# A nanobody against the strands and loop of a DUF736 protein

The chemical problem at this site was a mixed surface. The target, a DUF736 family protein from Rhizobiaceae, presented strands with aliphatic, aromatic and acidic side chains beside a polar loop carrying both charges. A binder had to cover the nonpolar parts without stranding the polar ones.

Target sequence: MATTIATLTQKTDGSLEGVFATIRVNAPIAIVPNASKASEEAPDYRVIHRKTGFEIGAAWNRIARQTGEEYLSVKLEAPEIGVIFGNLAPAPGGDPNRKVILWNNPA

Starting nanobody: QVQLVESGGGLVQAEGSLRLSCLVSGDLFSVAILGWYRQAPGKQREFVARIMSSGSTNYADSVRGRFTISKDNSKKTLYLQMGSLQPEDTAVYYCRLLLFTVYWGQGTQVTVSS

Computed backbone of the complex, before any changes:
Amino acid sequence: MATTIATLTQKTDGSLEGVFATIRVNAPIAIVPNASKASEEAPDYRVIHRKTGFEIGAAWNRIARQTGEEYLSVKLEAPEIGVIFGNLAPAPGGDPNRKVILWNNPA
Amino acid sequence: QVQLVESGGGLVQAEGSLRLSCLVSGDLFSVAILGWYRQAPGKQREFVARIMSSGSTNYADSVRGRFTISKDNSKKTLYLQMGSLQPEDTAVYYCRLLLFTVYWGQGTQVTVSS
Repeated sequence: MATTIATLTQKTDGSLEGVFATIRVNAPIAIVPNASKASEEAPDYRVIHRKTGFEIGAAWNRIARQTGEEYLSVKLEAPEIGVIFGNLAPAPGGDPNRKVILWNNPA
Repeated sequence: QVQLVESGGGLVQAEGSLRLSCLVSGDLFSVAILGWYRQAPGKQREFVARIMSSGSTNYADSVRGRFTISKDNSKKTLYLQMGSLQPEDTAVYYCRLLLFTVYWGQGTQVTVSS
């Protein structure tokens, strides 16, 4: 049904760490809280390529207008991948520390 | 390890006020979504209020205008100022922290007598 583009595990420091994987790209990433957030428009989280330290994306806490449910929206952007949107979701299997990013296919 | 400890509950007469506090251990306070939920006897836990890391707030319709959520990052403390209390507000109030994973406090009892 939904396409998984990353698998992540929550670390004790509060960040997520794992792998962004598509047909063409397999990259170690982290999602870290944005402690230097200066405005409401600034992202709540940064997505970091772990081997190089380059920022390759951002994430925002959102509230769904229809349901009131909290979710995390993810934007990834790099020359190799263009722009990719996704949502963070629990991983299958019930481990609360395991997460996935589900691809939001642009229509 | 994240721990949340609520305080400030008690017995209060209708139309009265209470201020709840939630002390949060650990380094995640300033970046997480923080909120208050409540559970009345025989009912499911329901949303009361939340505050985003940006400072934006959101309230359940039943408490809008009567309750105010706020936080103090330096004290790692979340607050709920409750005014114009009614017997229907009687519940156990829980502090909630969300950063990828949900963390709950043990709860504090609020009882509003008529």

Numbering runs sequentially along each chain, not by an antibody scheme. All structures were computed, and effects on binding were judged by a model's score for the interface rather than measured. Each design was made from, and compared with, the best one so far, called the template. Substitutions always refer to the nanobody.

## The CDR3 pocket and the surface around target E70

S53H/F100M sent computed binding sharply down. In the template, CDR2 residue S53 hydrogen-bonded to target D44. CDR3 residue F100 sat in a pocket of target Q10, S15, L16, I31, Y45, L72 and L88, while its backbone bonded to target K99. The variant could not be placed reliably, and either substitution could have been responsible.

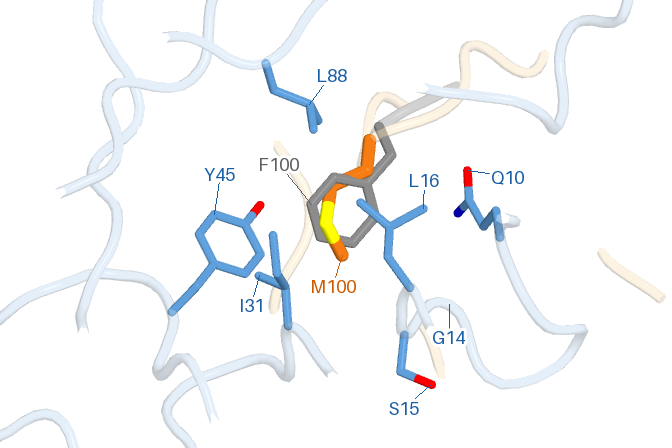
F100M beside target Q10, L16, Y45 and L88, with the old side chain gray, the new one orange and target residues blue. These views use one predicted model apiece and draw its polar contacts as dashes; a bond that most other predictions lack is treated as absent in the text.

R50L, in CDR2, was inferior by the score. The arginine had lain against target I63 and formed a salt bridge with target E70. Leucine offered hydrocarbon without the charge or reach, and the complex became uncertain.

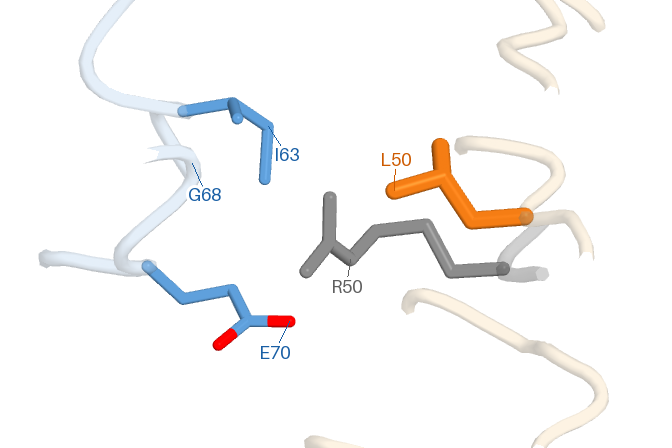
R50L near target I63, G68 and E70.

F100L/Y103I was expected to hurt. It removed two CDR3 rings, one in the pocket and one just grazing target Q10. No dependable pose emerged. Poorer filling of the pocket was a plausible cause, though the pairing left that unproven.

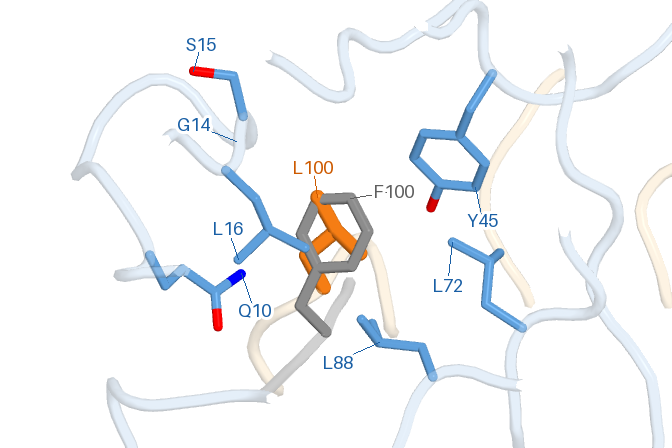
F100L among target Q10, L16, Y45, L72 and L88.

T57L/L98S left computed binding about level, and the template stayed. CDR2 position 57 had no lasting contact with either side chain. In CDR3, S98 hydrogen-bonded to target E70, where leucine had only packed. New CDR1 contacts with target P33 and K37 may have offset losses elsewhere, including the salt bridge from binder R50.

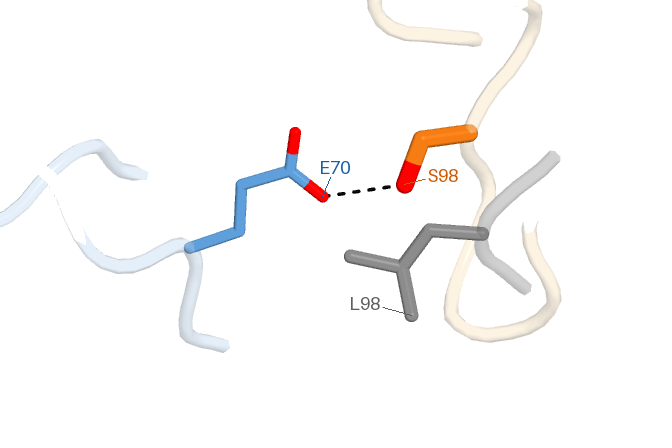
L98S beside target E70.

With R50A, computed binding went down. A methyl group could hardly reach target I63 or neutralize target E70 as arginine had, although the modelled complex was too uncertain to show what mattered.

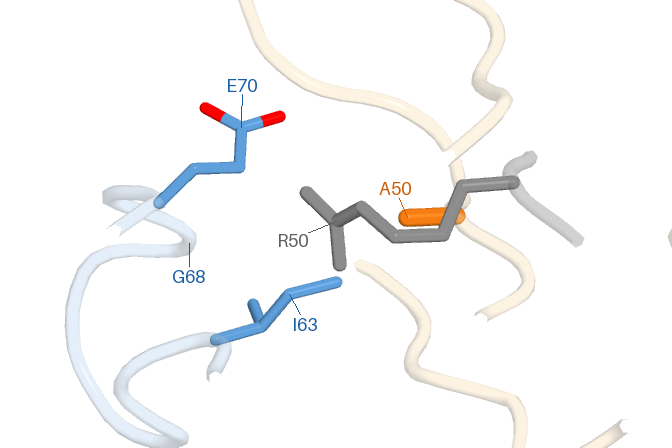
R50A near target I63, G68 and E70.

M52E/L99Y was far inferior by the score. CDR2 residue M52 had rested on target N61, and CDR3 residue L99 on target Y45, with a backbone hydrogen bond to target Q10. Adding an acid near an acidic surface or crowding CDR3 could each have hurt, but no trustworthy structure distinguished them.

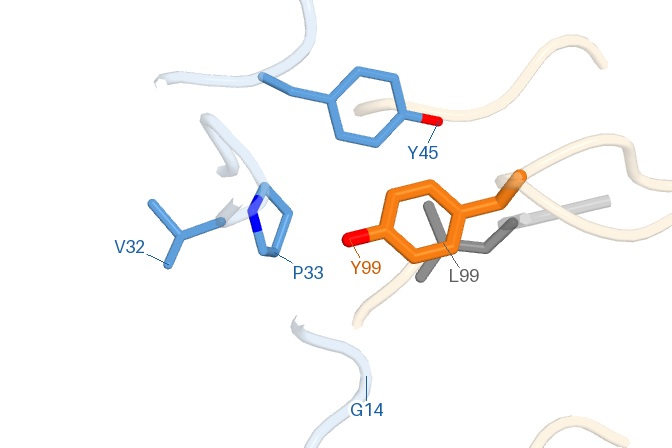
L99Y near target G14, V32, P33 and Y45.

## The CDR3 margin and the target loop

Y103H was superior by the score and became the template. The tyrosine had only brushed target Q10, and histidine made no persistent contact. CDR1 residue L28 settled onto target P33, suggesting an indirect effect that the local contacts did not explain.

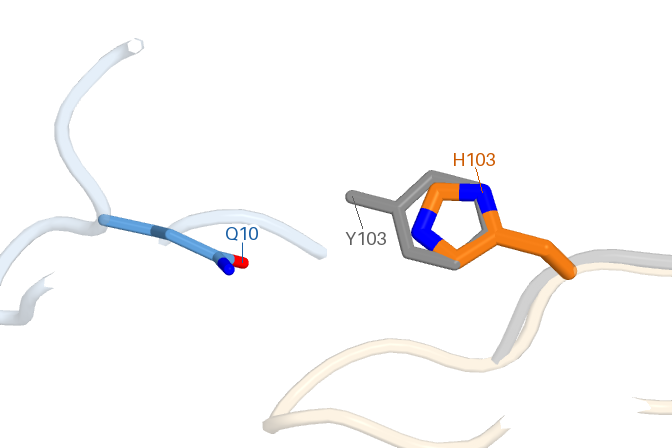
Y103H near target Q10.

S53R/L98Y raised computed binding greatly and was carried forward. Where serine had made a hydrogen bond to target D44, R53 formed a salt bridge with it, bonded to the backbones of target N34 and D44, and lay along target K37. Arginine's length and multiple donors appeared well suited to this loop.

Y98 kept leucine's contact with target E70, added target Y71 and hydrogen-bonded to the backbone of target L72. CDR1 gained packing, while binder R50 lost its salt bridge. Both new side chains did more than the old, so neither could take sole credit.

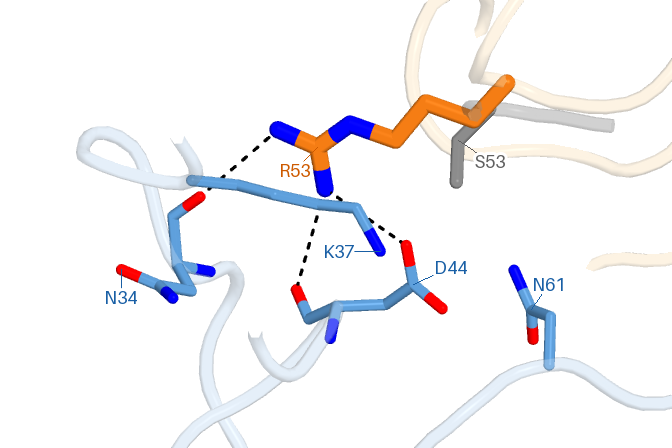
S53R among target N34, K37, D44 and N61.

## The pocket walls and target E40

R96K/F100V was inferior by the score. At CDR3 position 96, lysine preserved arginine's salt bridge with target E70. V100 touched target Q10, L16 and Y45 but lost phenylalanine's contacts with target L72 and L88, suggesting that it was too short for the pocket.

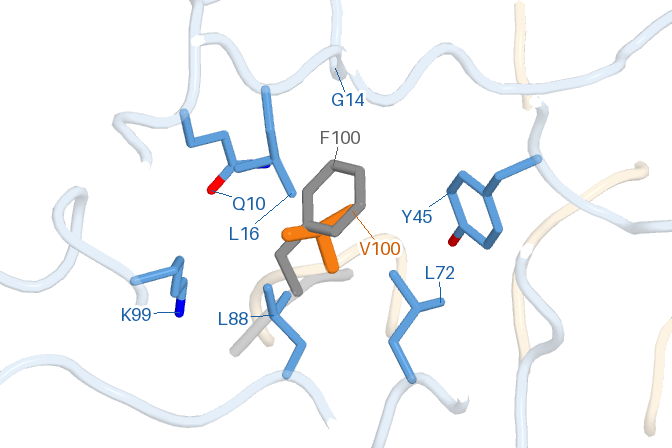
F100V among target Q10, L16, Y45, L72 and L88.

I33V/F100N was expected to hurt badly. In CDR1, the shorter V33 retained target N61 and E70 but let go of target I63. N100 gained a hydrogen bond to the backbone of target G14, yet no longer reached target L72 or L88. The polar gain apparently could not repay the lost nonpolar packing.

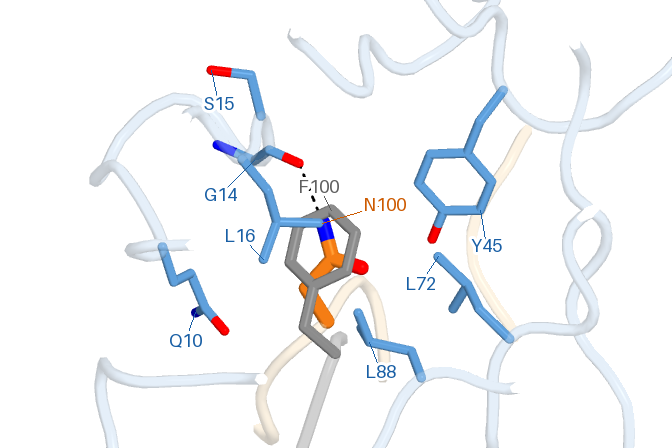
F100N among target G14, L16, Y45, L72 and L88.

Computed binding fell steeply with S54N/V102T. CDR2 residue S54 had packed against and hydrogen-bonded to target E40, which asparagine scarcely met. In CDR3, threonine lost valine's faint contact with target E70. CDR1 also gave up contacts, so the damage may have spread beyond either position.

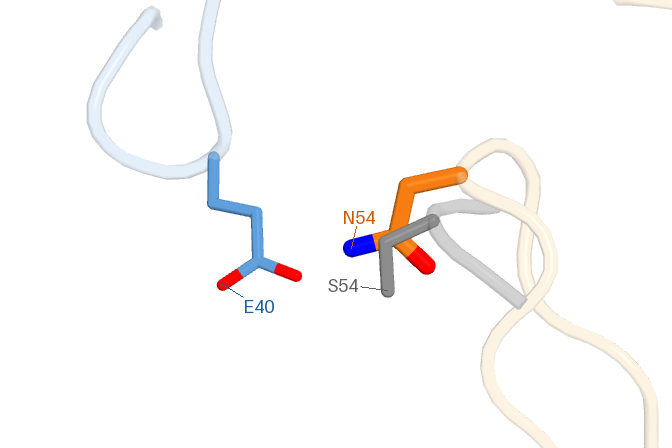
S54N beside target E40.

S54T/Y98M was much inferior by the score, and its binding mode was unresolved. Threonine added a methyl group beside the hydroxyl that had engaged target E40. Methionine lacked the ring and hydroxyl with which tyrosine had met target E70, Y71 and L72. Either could have disturbed the fit.

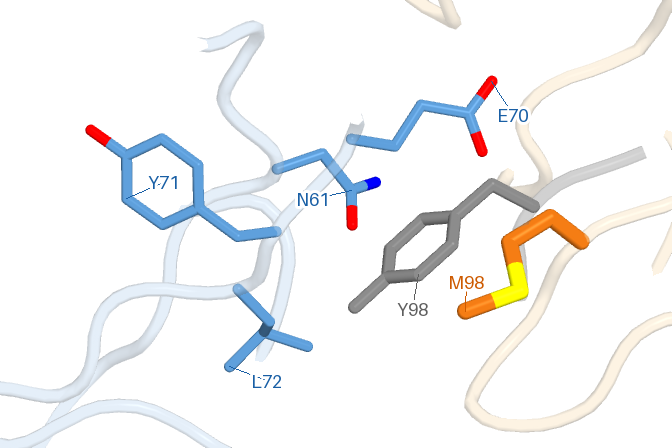
Y98M near target N61, E70, Y71 and L72.

R96T/F100L drove computed binding far down. It removed both the charge paired with target E70 and the ring packed against target L16, Y45, L72 and L88. The model found no convincing arrangement, leaving the two effects inseparable.

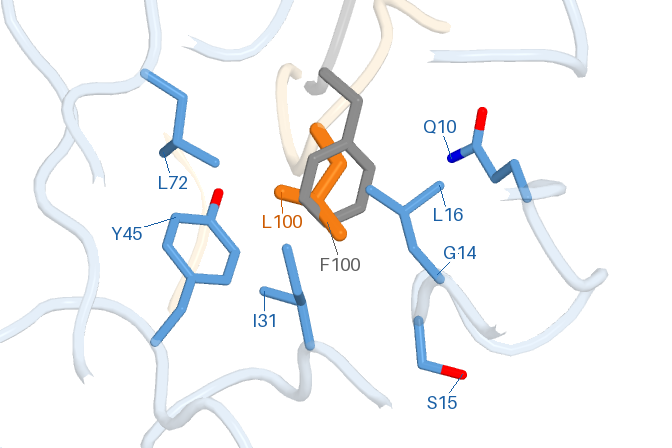
F100L among target Q10, L16, I31, Y45 and L72.

## CDR2 and the strand bearing target E70

R50H was expected to hurt, although histidine packed on target I63 just as arginine did. Binder R53 lost its bond to the backbone of target D44. Because R50 had no salt bridge in this template, that interaction could not explain why arginine was preferred to all three replacements tried.

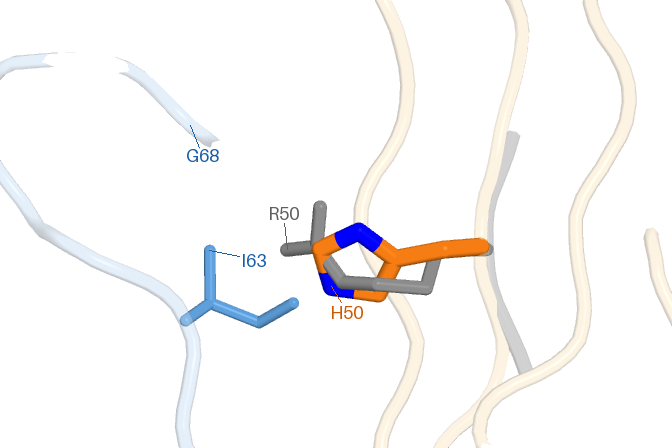
R50H near target I63 and G68.

S56T made no appreciable difference by the score and was not retained. Both side chains merely skimmed target E40, so this CDR2 position apparently had room for a methyl group but no use for it.

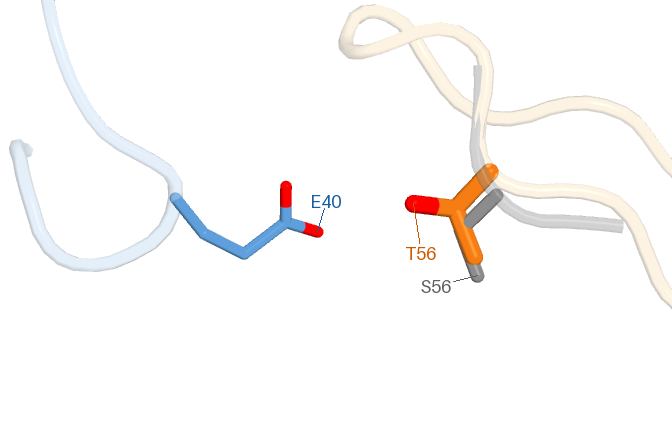
S56T near target E40.

R96Q/Y98F lowered computed binding. Q96 exchanged the salt bridge with target E70 for a neutral hydrogen bond. F98 packed on target E70, Y71 and L72 but lost the bond to the L72 backbone, and binder S54 lost its bond to target E40. The pattern suggested that packing alone could not replace these polar interactions.

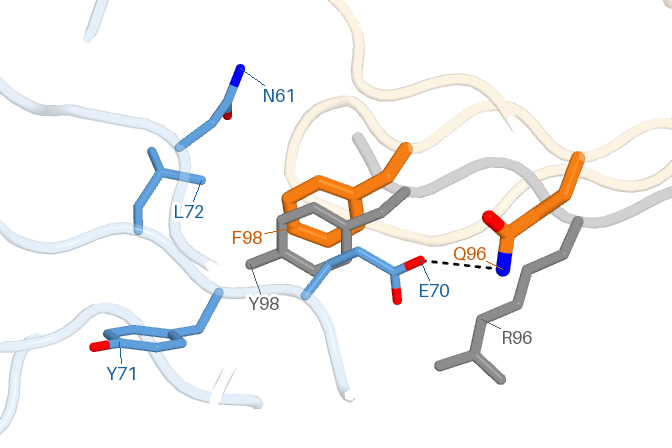
Y98F and R96Q near target N61, E70, Y71 and L72.

## CDR3 and its coupling to the other loops

V102E was far inferior by the score. Valine had made only glancing contact with target E70, and glutamate made none that lasted. CDR1 lost packing from L28 on target G14 and P33, and from V31 on target Y45. Charge repulsion or an altered CDR3 shape might have shifted the binder, but direct contacts did not settle the cause.

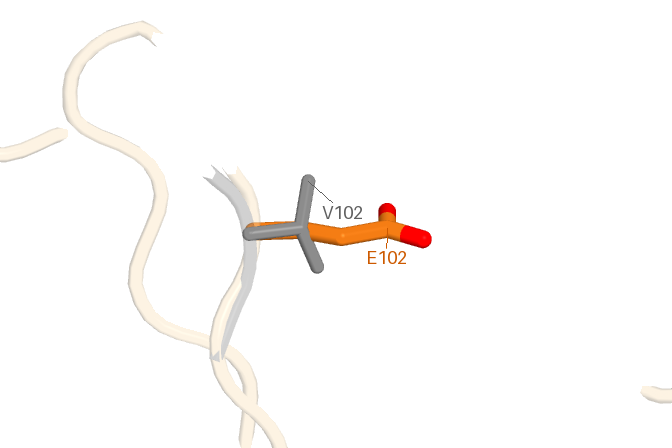
V102E, with the old binder laid onto the new pose and no target residue close enough to be drawn.

F100Y/T101S raised computed binding and became the template. Y100 kept the ring's contacts with target L16, Y45, L72 and L88, added target Q10 and hydrogen-bonded to the backbone of target G14. It thus combined the polar contact seen with asparagine and the reach of phenylalanine. S101 largely withdrew from target K99, on which threonine had packed. The contacts pointed to tyrosine as the source of the gain, though it was not tested alone.

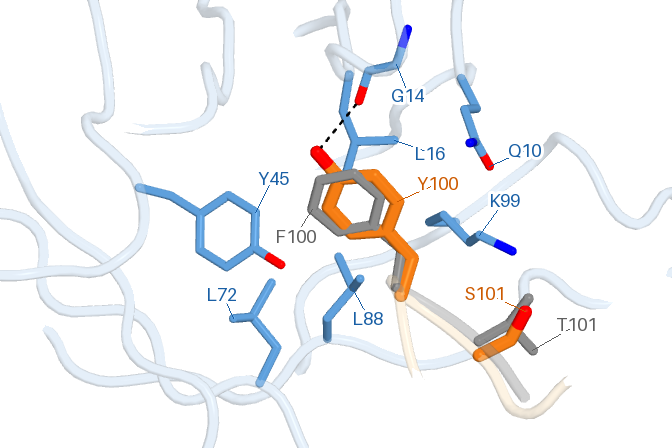
F100Y and T101S among target Q10, G14, L16, Y45, L72, L88 and K99.

R53Q/R96Y was expected to hurt greatly. Q53 hardly reached target D44, giving up the salt bridge, the backbone bonds to target N34 and A35, and the packing on target K37. Y96 packed on and hydrogen-bonded to target E70 but carried no charge. Binder R50 regained its salt bridge there, which apparently did not compensate.

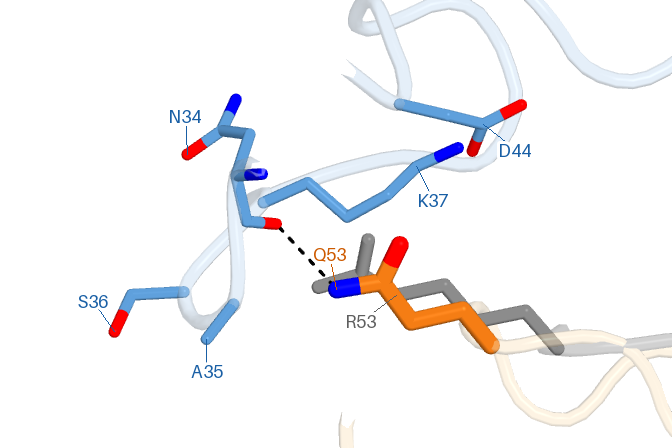
R53Q beside target N34, A35, S36, K37 and D44.

## What the target asked of a binder

The best design carried S53R/L98Y/F100Y/T101S/Y103H. It was far superior to the starting nanobody by the score, and its interface was predicted with confidence.

Final nanobody: QVQLVESGGGLVQAEGSLRLSCLVSGDLFSVAILGWYRQAPGKQREFVARIMRSGSTNYADSVRGRFTISKDNSKKTLYLQMGSLQPEDTAVYYCRLYLYSVHWGQGTQVTVSS

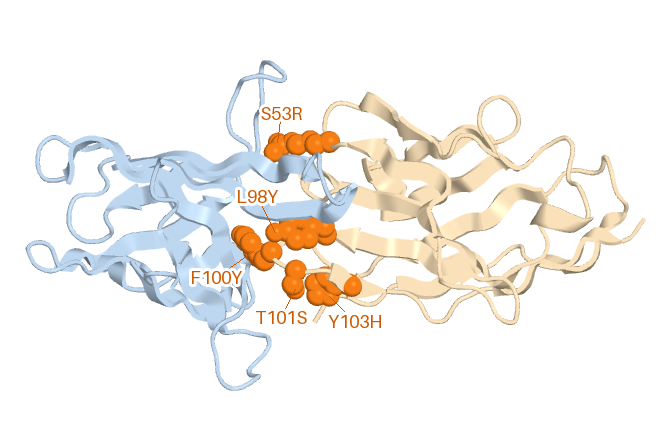
The whole final complex, with the target pale blue, the binder pale orange and side chains that differ from the start as orange spheres.

The predictions favored two CDR3 tyrosines that combined packing with hydrogen bonds to the target backbone. Y100 filled the pocket of target L16, Y45, L72 and L88 and reached target G14, while Y98 lay along target E70 and Y71 and bonded to target L72.

Around them, the predictions favored a partner for each target acid: binder R53 for D44 and the adjoining loop, R96 for E70, and the small hydroxyl of S54 for E40. Binder L28, V31, I33, M52 and L99 supplied nonpolar packing, and arginine remained preferable at position 50.

The computed results argued against non-aromatic residues at binder position 100, loss of arginine at 53 or 96, and larger side chains at 54, although that evidence came from paired substitutions. Glutamate at 102 was disfavored on its own, even though that position lay at the margin of the interface.